Q: The target is a chromosome segregation ATPase from Nostocales: MPDTSTLEPLQNMPPLQQDEPSFPLPTTGNWYLLNVRSKKRESFLKYLNLAIAQHNLQEVILEVQIPQDKVYEDIVLVNLSNFNIANSELKKVEHFQSIQRKPLSLQQVSRMIRTE

The starting design is an antibody Fv: VH: QVQLVESGGGVVRPGRSLRLSCAASGFTFYTHAMNWVRQAPGKGLEWVAYISNILGRLYYRDSVKGRFTISRDDSKNTLYLQMNSLRTEDTAVYYCARTSLLFTPENLYSRVMDVWGLGTTVTVSS VL: DIVMTQSPLSLSVTPGEPASISCRSSQSLLYNGRYNFLDWYLQKPGHSPQLLIYLASNRFSGVPDRFSGSGSGTEYTLKISRVEAEDVGVYYCMQSLQRPYTFGQGTKLEIK

Folding the sequences together gives this model.
Amino acid sequence: MPDTSTLEPLQNMPPLQQDEPSFPLPTTGNWYLLNVRSKKRESFLKYLNLAIAQHNLQEVILEVQIPQDKVYEDIVLVNLSNFNIANSELKKVEHFQSIQRKPLSLQQVSRMIRTE
Amino acid sequence: QVQLVESGGGVVRPGRSLRLSCAASGFTFYTHAMNWVRQAPGKGLEWVAYISNILGRLYYRDSVKGRFTISRDDSKNTLYLQMNSLRTEDTAVYYCARTSLLFTPENLYSRVMDVWGLGTTVTVSS
Amino acid sequence: DIVMTQSPLSLSVTPGEPASISCRSSQSLLYNGRYNFLDWYLQKPGHSPQLLIYLASNRFSGVPDRFSGSGSGTEYTLKISRVEAEDVGVYYCMQSLQRPYTFGQGTKLEIK
């Protein structure tokens, strides 16, 4: 009987309807630095959540995190599966300023999120 | 000091409802995903529900889906579990638990719970 | 659901001696060839659970180095190199690969 182990990776593609891409680690996208309007980060996050729901961006905007250090108070970190699609939609969100096209390394994200 | 304190447990008959609360202090609540985990008398631990930080995505074990609703109010640093249509098998101590922000070279987040509350007891009996 | 099976369910150890607890999963917890979604918790008598080991082998902050985790795929082990009185309680493994997250039955550690 042939060994079926070589076939399992092809059969293990996750069903998109049940498995949420936002389920924590590991994520499949890249991390990007997003700038928001000064002192509007909390408001931006509310509008972002509305935009994700309204435009069905759950599979594009996979994760959102906030740096703990106050020096990054106007920064949001986003994990995106498709930068171009995300960028076109993010630009429409109120208080959006800019998003850097060059993704962050995991080490950079770790340093920005770390509380200690 | 980092702390989670559950409340709202009690004794109810099957079919009734209860709402559990979990008050968080000593950390930035809205940056953490949150969980409910329960432990039936003399039994092991059972994960119940999860709510992500910021995006508010929800996950439930099948046995409570449609009956329980996890929610959070970040302005009050409080996590909730609305439990409807309670059954005797829901009898347990309910723990609120914070998802940790742990980092490895390959992994930004984990699915582990680093801070747990003291628990609140729910008894469902006829 | 992924079934987690712990062995032994109870053990009694002389202080200063090693202890070993096994955890088996009904399917592999290895994701993308890189991550083993298996964690260990301790529940001391009268207390809520506390995290010990995450992603199979990483010791959580503040956990003594006498605790170590190992394993991959479907087989995992928690070892205590020298058991102390404060180590008594029930040890749980948990898989967090997929919903629902599931715990083993627990292993009660007692001091002889």

A: All structures and binding outcomes here are predictions from a modelled interface, not measurements.

Q: The first candidate is VH R57G, numbering sequentially along each chain. Should it bind worse than the starting design?

A: Yes, far worse, by prediction. VH R57, in CDR-H2, lies against target Q58 and hydrogen-bonds to the backbone of target I61. Glycine has no side chain to do either, and no reliable bound arrangement emerges. The start remains the working design.

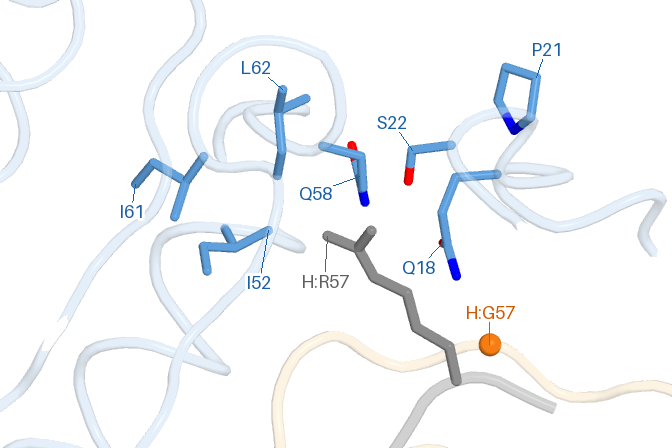
VH R57G is shown near target Q58 and I61, with the old side chain gray, the new one orange and target residues blue. Throughout, dashed lines are the polar contacts of just the one model drawn; the text counts only contacts that most of the models share.

Q: If VH Y30W were made, would it lose grip on the target?

A: No, its predicted grip stays about the same. This CDR-H1 tyrosine touches target I66, and the larger tryptophan also reaches target L45 as the binder shifts. The added contact brings no clear benefit, so tyrosine stays.

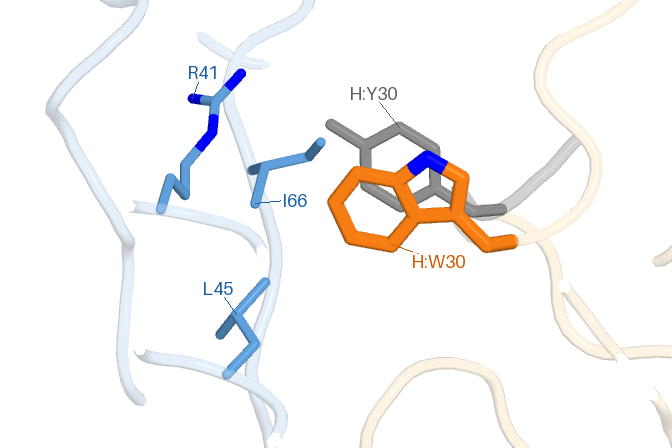
VH Y30W is shown with target R41, L45 and I66.

Q: Does VH Y109F bind more tightly than the working design?

A: No, it is expected to bind about as tightly. Here the CDR-H3 tyrosine has no consistent target partner. Phenylalanine meets target P26 in a shifted pose, apparently to little effect, and is not kept.

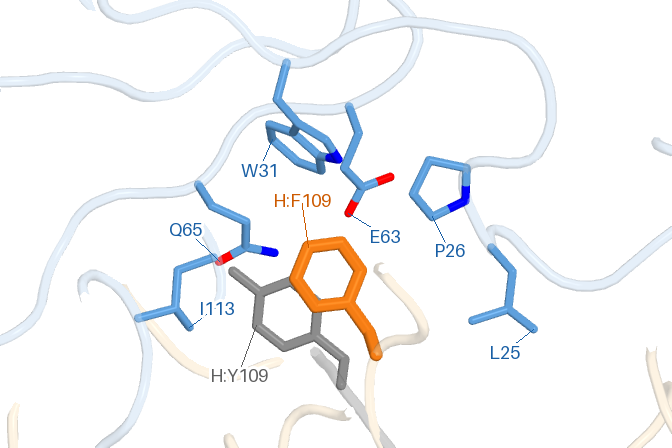
VH Y109F is shown near target P26 and W31, with the old binder overlaid on the new pose.

Q: Is binding impaired by VH R57Y?

A: Not at all; predicted binding is enhanced. Tyrosine keeps arginine's contact with target Q58 and its hydrogen bond to the target I61 backbone, while adding target I52 and L62. The ring probably suits these hydrophobic neighbours while the hydroxyl satisfies the backbone. Although the pose moves and VH I54 leaves target Q65, this becomes the working design.

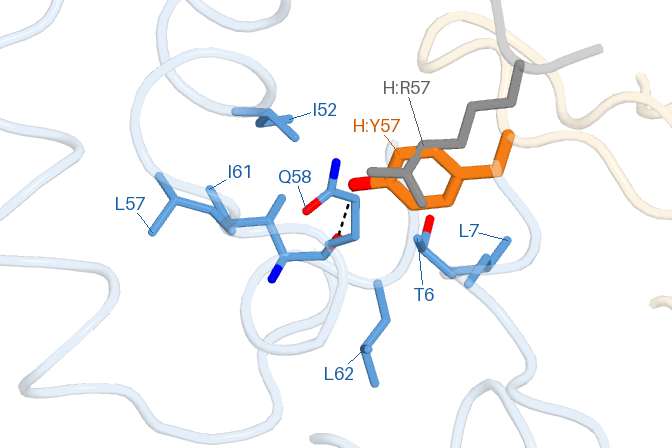
VH R57Y is shown with target I52, Q58, I61 and L62.

Q: Does combining VH Y57F, VH L108V and VL R99L improve binding?

A: Yes, the predicted gain is large. In CDR-L3, VL R99 has no steady partner, whereas leucine rests against target F23. In CDR-H3, shortening VH L108 to valine trades contact with target W31 for a graze of target L106. VH F57 loses the hydrogen bond and retains only target Q58.

As the binder resettles, VH Y50 also meets target F23, VH T31 meets target I66, and VH Y109 meets target P26. Better burial of target F23 is a plausible cause, but no single replacement can take the credit. All three enter the working design.

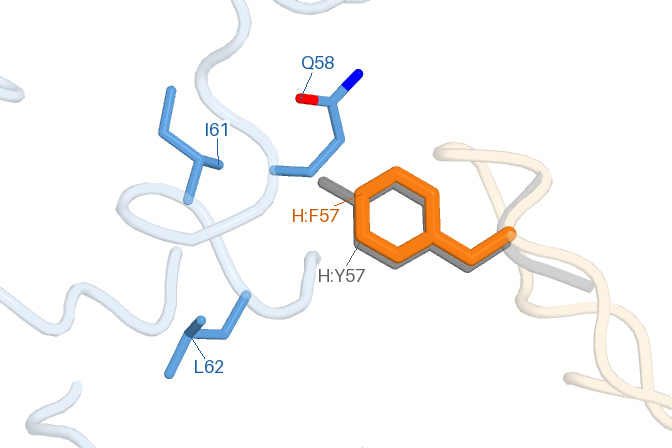
VH Y57F is shown near target Q58, I61 and L62, with the old binder overlaid on the new pose.

Q: Should a candidate with VH I54Y, VH Y109F and VL Y101K bind worse than the working design?

A: Yes, it is predicted to be far worse and is set aside. In the working design, VH I54 of CDR-H2 sits against target L45 and V64, VH Y109 now hydrogen-bonds to target W31 and the P26 backbone, and VL Y101 of CDR-L3 touches target F23. Added bulk, a missing hydroxyl or a charge beside target F23 could each hurt, but without a trustworthy pose the cause is unresolved.

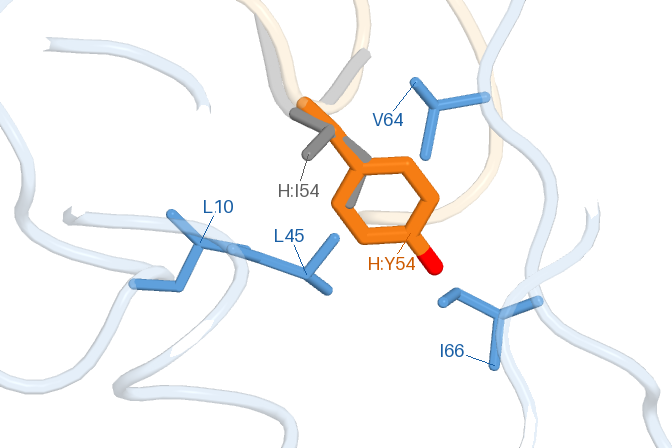
VH I54Y is shown with target L45, V64 and I66.

Q: Would VH Y109D lose grip on the target?

A: Yes, its modelled grip loosens. Aspartate still hydrogen-bonds to target W31 and touches target L106, but gives up the ring's packing against target P26 and W31 and the bond to the target P26 backbone. In the shifted pose, VH Y50 and VH R111 also leave target F23. A short, charged side chain seems a poor match for this largely hydrophobic patch, and tyrosine stays.

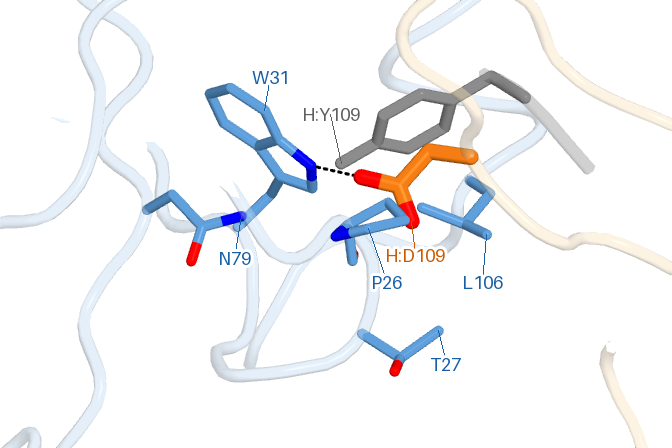
VH Y109D is shown with target P26, W31 and L106.

Q: Does a candidate with VH F57Y, VH Y59F and VH L101Y bind more tightly?

A: No, about as tightly, according to the prediction. VH Y57 regains target I52, L62 and the I61 backbone bond. In CDR-H2, VH Y59 touches target F23, while phenylalanine only brushes target S22. In CDR-H3, VH L101 touches target Q65, while tyrosine hydrogen-bonds to target E63 and Q65 and reaches target I113. Meanwhile VH Y109 loses packing against target W31 and L106. Gains and losses may cancel, and the working design is unchanged.

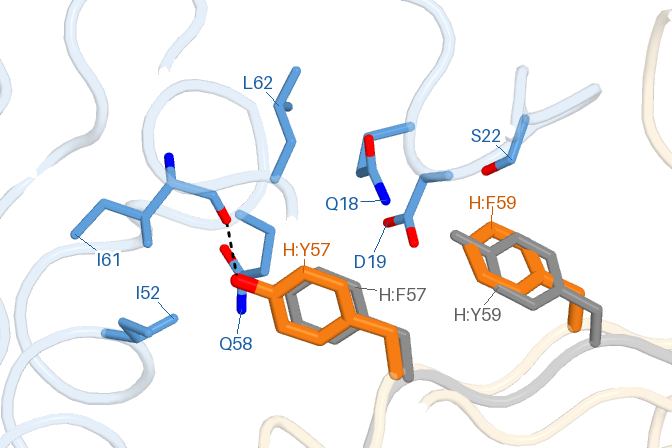
VH F57Y and VH Y59F are shown with target S22, I52, Q58, I61 and L62.

Q: Is binding impaired by VH N53H?

A: Yes, predicted binding is impaired. This CDR-H2 asparagine hydrogen-bonds to the backbone of target V64, in a strand. Histidine loses that link and bonds through its own backbone to target N49, while VH L55 slips off target V64. The compact amide probably helps align the loop with the strand, and it is retained.

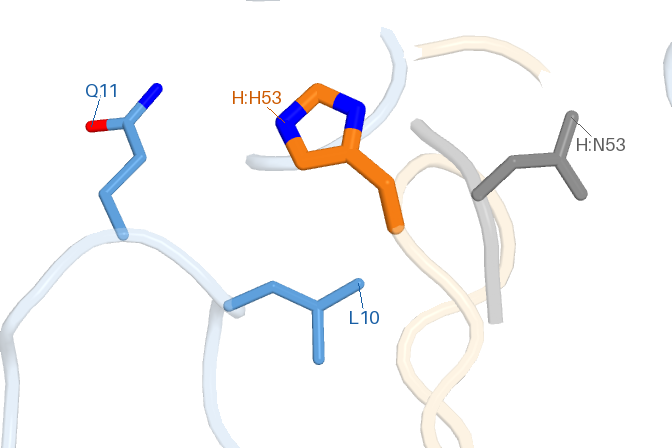
VH N53H is shown near target L10 and Q11, with the old binder overlaid on the new pose.

Q: Does VH R111F improve binding?

A: No, it makes computed binding far worse. This CDR-H3 arginine lies against target F23, hydrogen-bonds to the target P24 backbone and forms a salt bridge with target E63. Phenylalanine touches target P26 and E63 but supplies neither charge nor hydrogen bond. Replacing an acid's partner with a nonpolar ring likely explains the loss, and arginine stays.

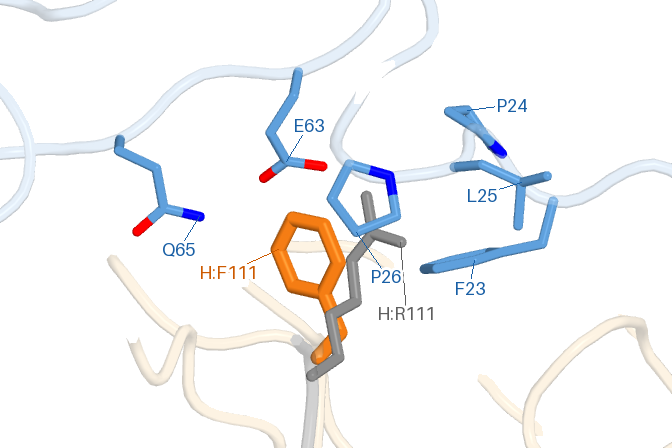
VH R111F is shown with target F23, P24, P26 and E63.

Q: Should VH Y50V, VH I54F and VH R111M together bind worse than the working design?

A: Yes, far worse is the prediction, so none is kept. Valine removes the CDR-H2 ring that meets target F23, phenylalanine adds bulk where isoleucine fits target L45 and V64, and methionine cannot form the salt bridge to target E63. The candidate cannot be placed on the target with confidence, so each replacement's share is unknown.

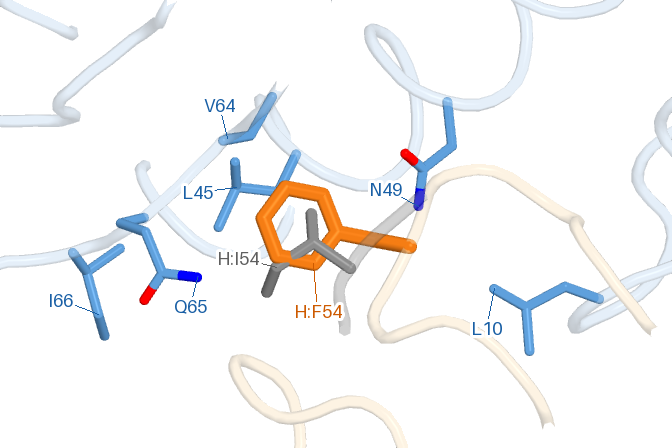
VH I54F is shown with target L45, N49 and V64.

Q: If VH F57Y were made alone, would it lose grip?

A: No, its grip is predicted to tighten. Phenylalanine touches only target Q58, whereas tyrosine adds target P21 and I52 and hydrogen-bonds to the target I61 backbone. Nearby, VH Y59 gains a bond to the target S22 backbone. The hydroxyl is the only chemical difference and probably anchors the ring. This also suggests that VH Y59F and VH L101Y, singly or together, offset its benefit in the earlier combination. VH Y57 joins the working design.

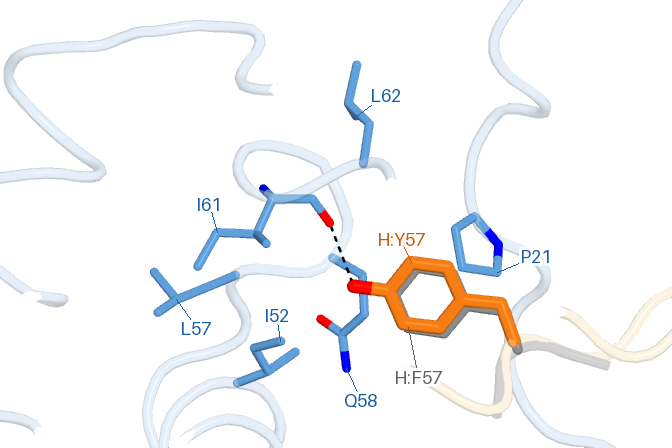
VH F57Y is shown with target P21, I52, Q58 and I61.

Q: Does VH L58M bind more tightly than this working design?

A: No, its expected binding is about the same. This CDR-H2 leucine only skims target E20 and P21, and methionine skims just target E20. The side chain seems too peripheral for a mild hydrophobic swap to matter, so leucine stays.

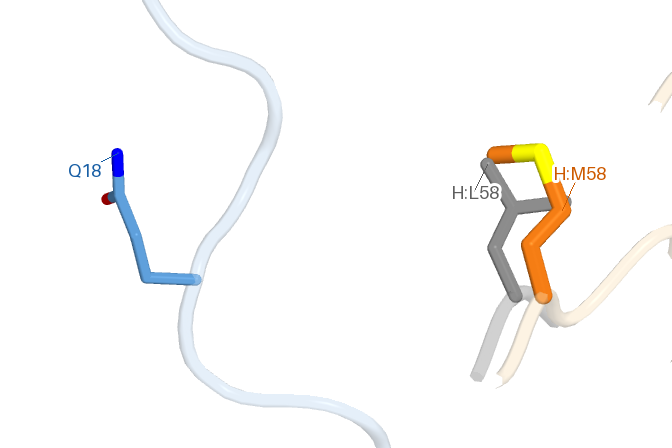
VH L58M is shown with target Q18.

Q: Is binding impaired by VH Y57L?

A: Yes, predicted binding is severely impaired. Leucine loses target I52 and the I61 backbone bond, and hardly reaches target P21 and Q58. The binder shifts, and VL Y31 in CDR-L1 loses its hydrogen bond to target T27. Hydrophobicity without reach or a polar tip appears insufficient here, and tyrosine remains.

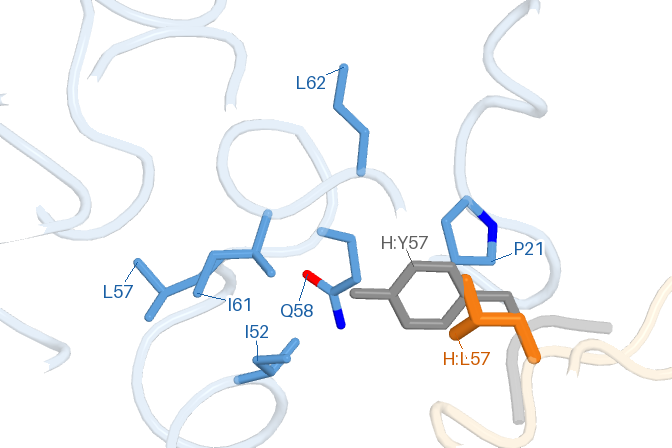
VH Y57L is shown with target P21, I52, Q58 and I61.

Q: Does VH Y59H improve binding?

A: No, it is predicted to be roughly neutral. Like tyrosine, histidine lies along target E20, P21 and F23 and hydrogen-bonds to the target P21 backbone, losing only the bond to target S22. A smaller polar ring seems able to do most of the job, but the working design keeps tyrosine.

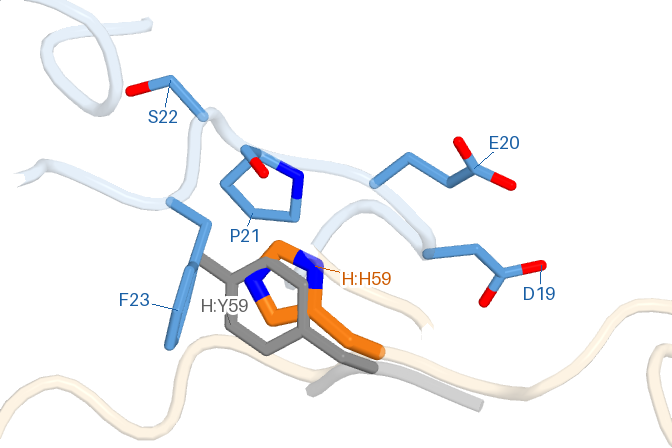
VH Y59H is shown with target E20, P21, S22 and F23.

Q: Should a candidate with VH L55P, VH Y57R and VL L99R bind worse?

A: Yes, far worse in the prediction. In CDR-H2, VH L55 rests on target I61, E63 and V64, while proline sits by target N49 and I52. VH R57 exchanges tyrosine's contacts for target P24 and L62 and bonds to the target Q58 and L62 backbones. VL R99 gives up target F23 and only grazes target S22. VH I54 also loses target L45 and N49. The loop's displacement and the lost hydrophobic contact may both contribute, and none of the three is kept.

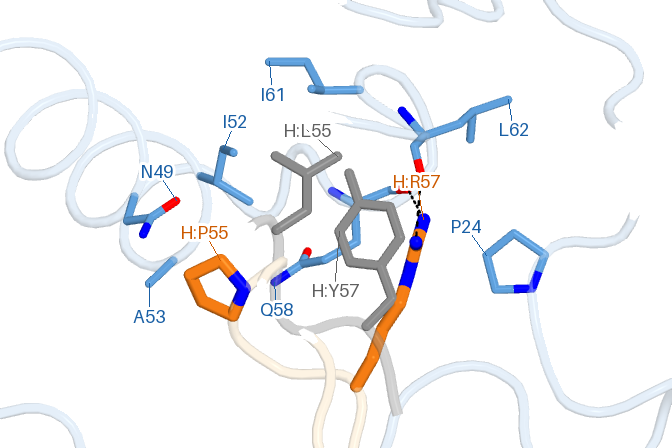
VH Y57R and VH L55P are shown with target P24, N49, I52, Q58 and L62.

Q: Would VH Y59E lose grip on the target?

A: Yes, its grip is expected to loosen. Glutamate gives up tyrosine's packing and backbone bonds along target E20 to F23, and places a negative charge near target E20. VH Y60 loses its backbone bond to that residue, and VH R111 and VL Y101 leave target F23. Repulsion and loss of the ring probably both matter, so tyrosine stays.

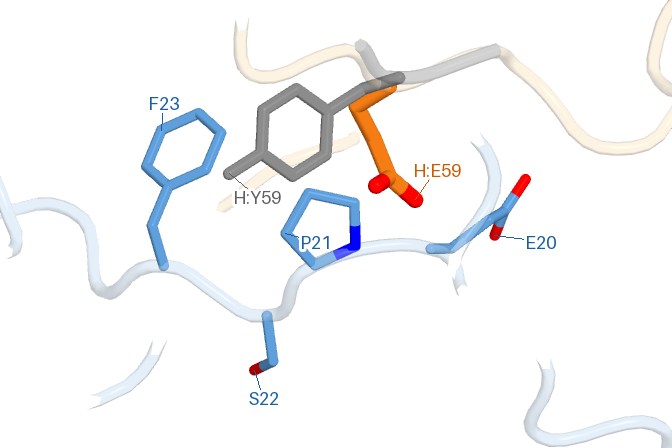
VH Y59E is shown with target E20, P21, S22 and F23.

Q: Which design ranks best overall?

A: The working design, which differs from the start by VH R57Y, VH L108V and VL R99L, is predicted to bind far better than the start: VH: QVQLVESGGGVVRPGRSLRLSCAASGFTFYTHAMNWVRQAPGKGLEWVAYISNILGYLYYRDSVKGRFTISRDDSKNTLYLQMNSLRTEDTAVYYCARTSLLFTPENVYSRVMDVWGLGTTVTVSS VL: DIVMTQSPLSLSVTPGEPASISCRSSQSLLYNGRYNFLDWYLQKPGHSPQLLIYLASNRFSGVPDRFSGSGSGTEYTLKISRVEAEDVGVYYCMQSLQLPYTFGQGTKLEIK

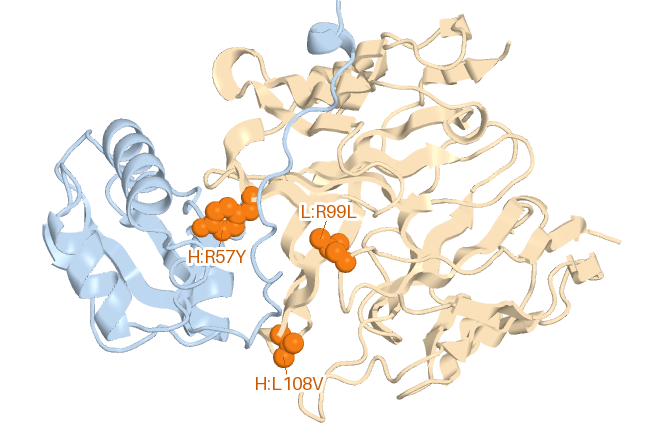
The final complex is shown with the target pale blue, the binder pale orange and the side chains that differ from the start as orange spheres.

Q: What does this target want from a binder?

A: The predictions favor hydrophobic packing held in place by specific polar bonds. In CDR-H2, they favor tyrosine at VH 57 to reach the target I61 backbone, asparagine at VH 53 for the target V64 backbone, and a polar ring, tyrosine or histidine, at VH 59. The aliphatic VH I54 and VH L55 cover the area around target V64, while VL L99, VL Y101 and VH Y50 surround target F23, though these five are changed only in combinations.

In CDR-H3, they favor arginine at VH 111 opposite target E63 and an aromatic ring at VH 109 by target P26 and W31. VH F103, never varied, rests on the target helix at V109, S110 and I113.

They argue against glycine or leucine at VH 57, histidine at VH 53, acids at VH 59 or VH 109, and a nonpolar residue at VH 111. Extra bulk at VH 30 or methionine at VH 58 offers no predicted gain.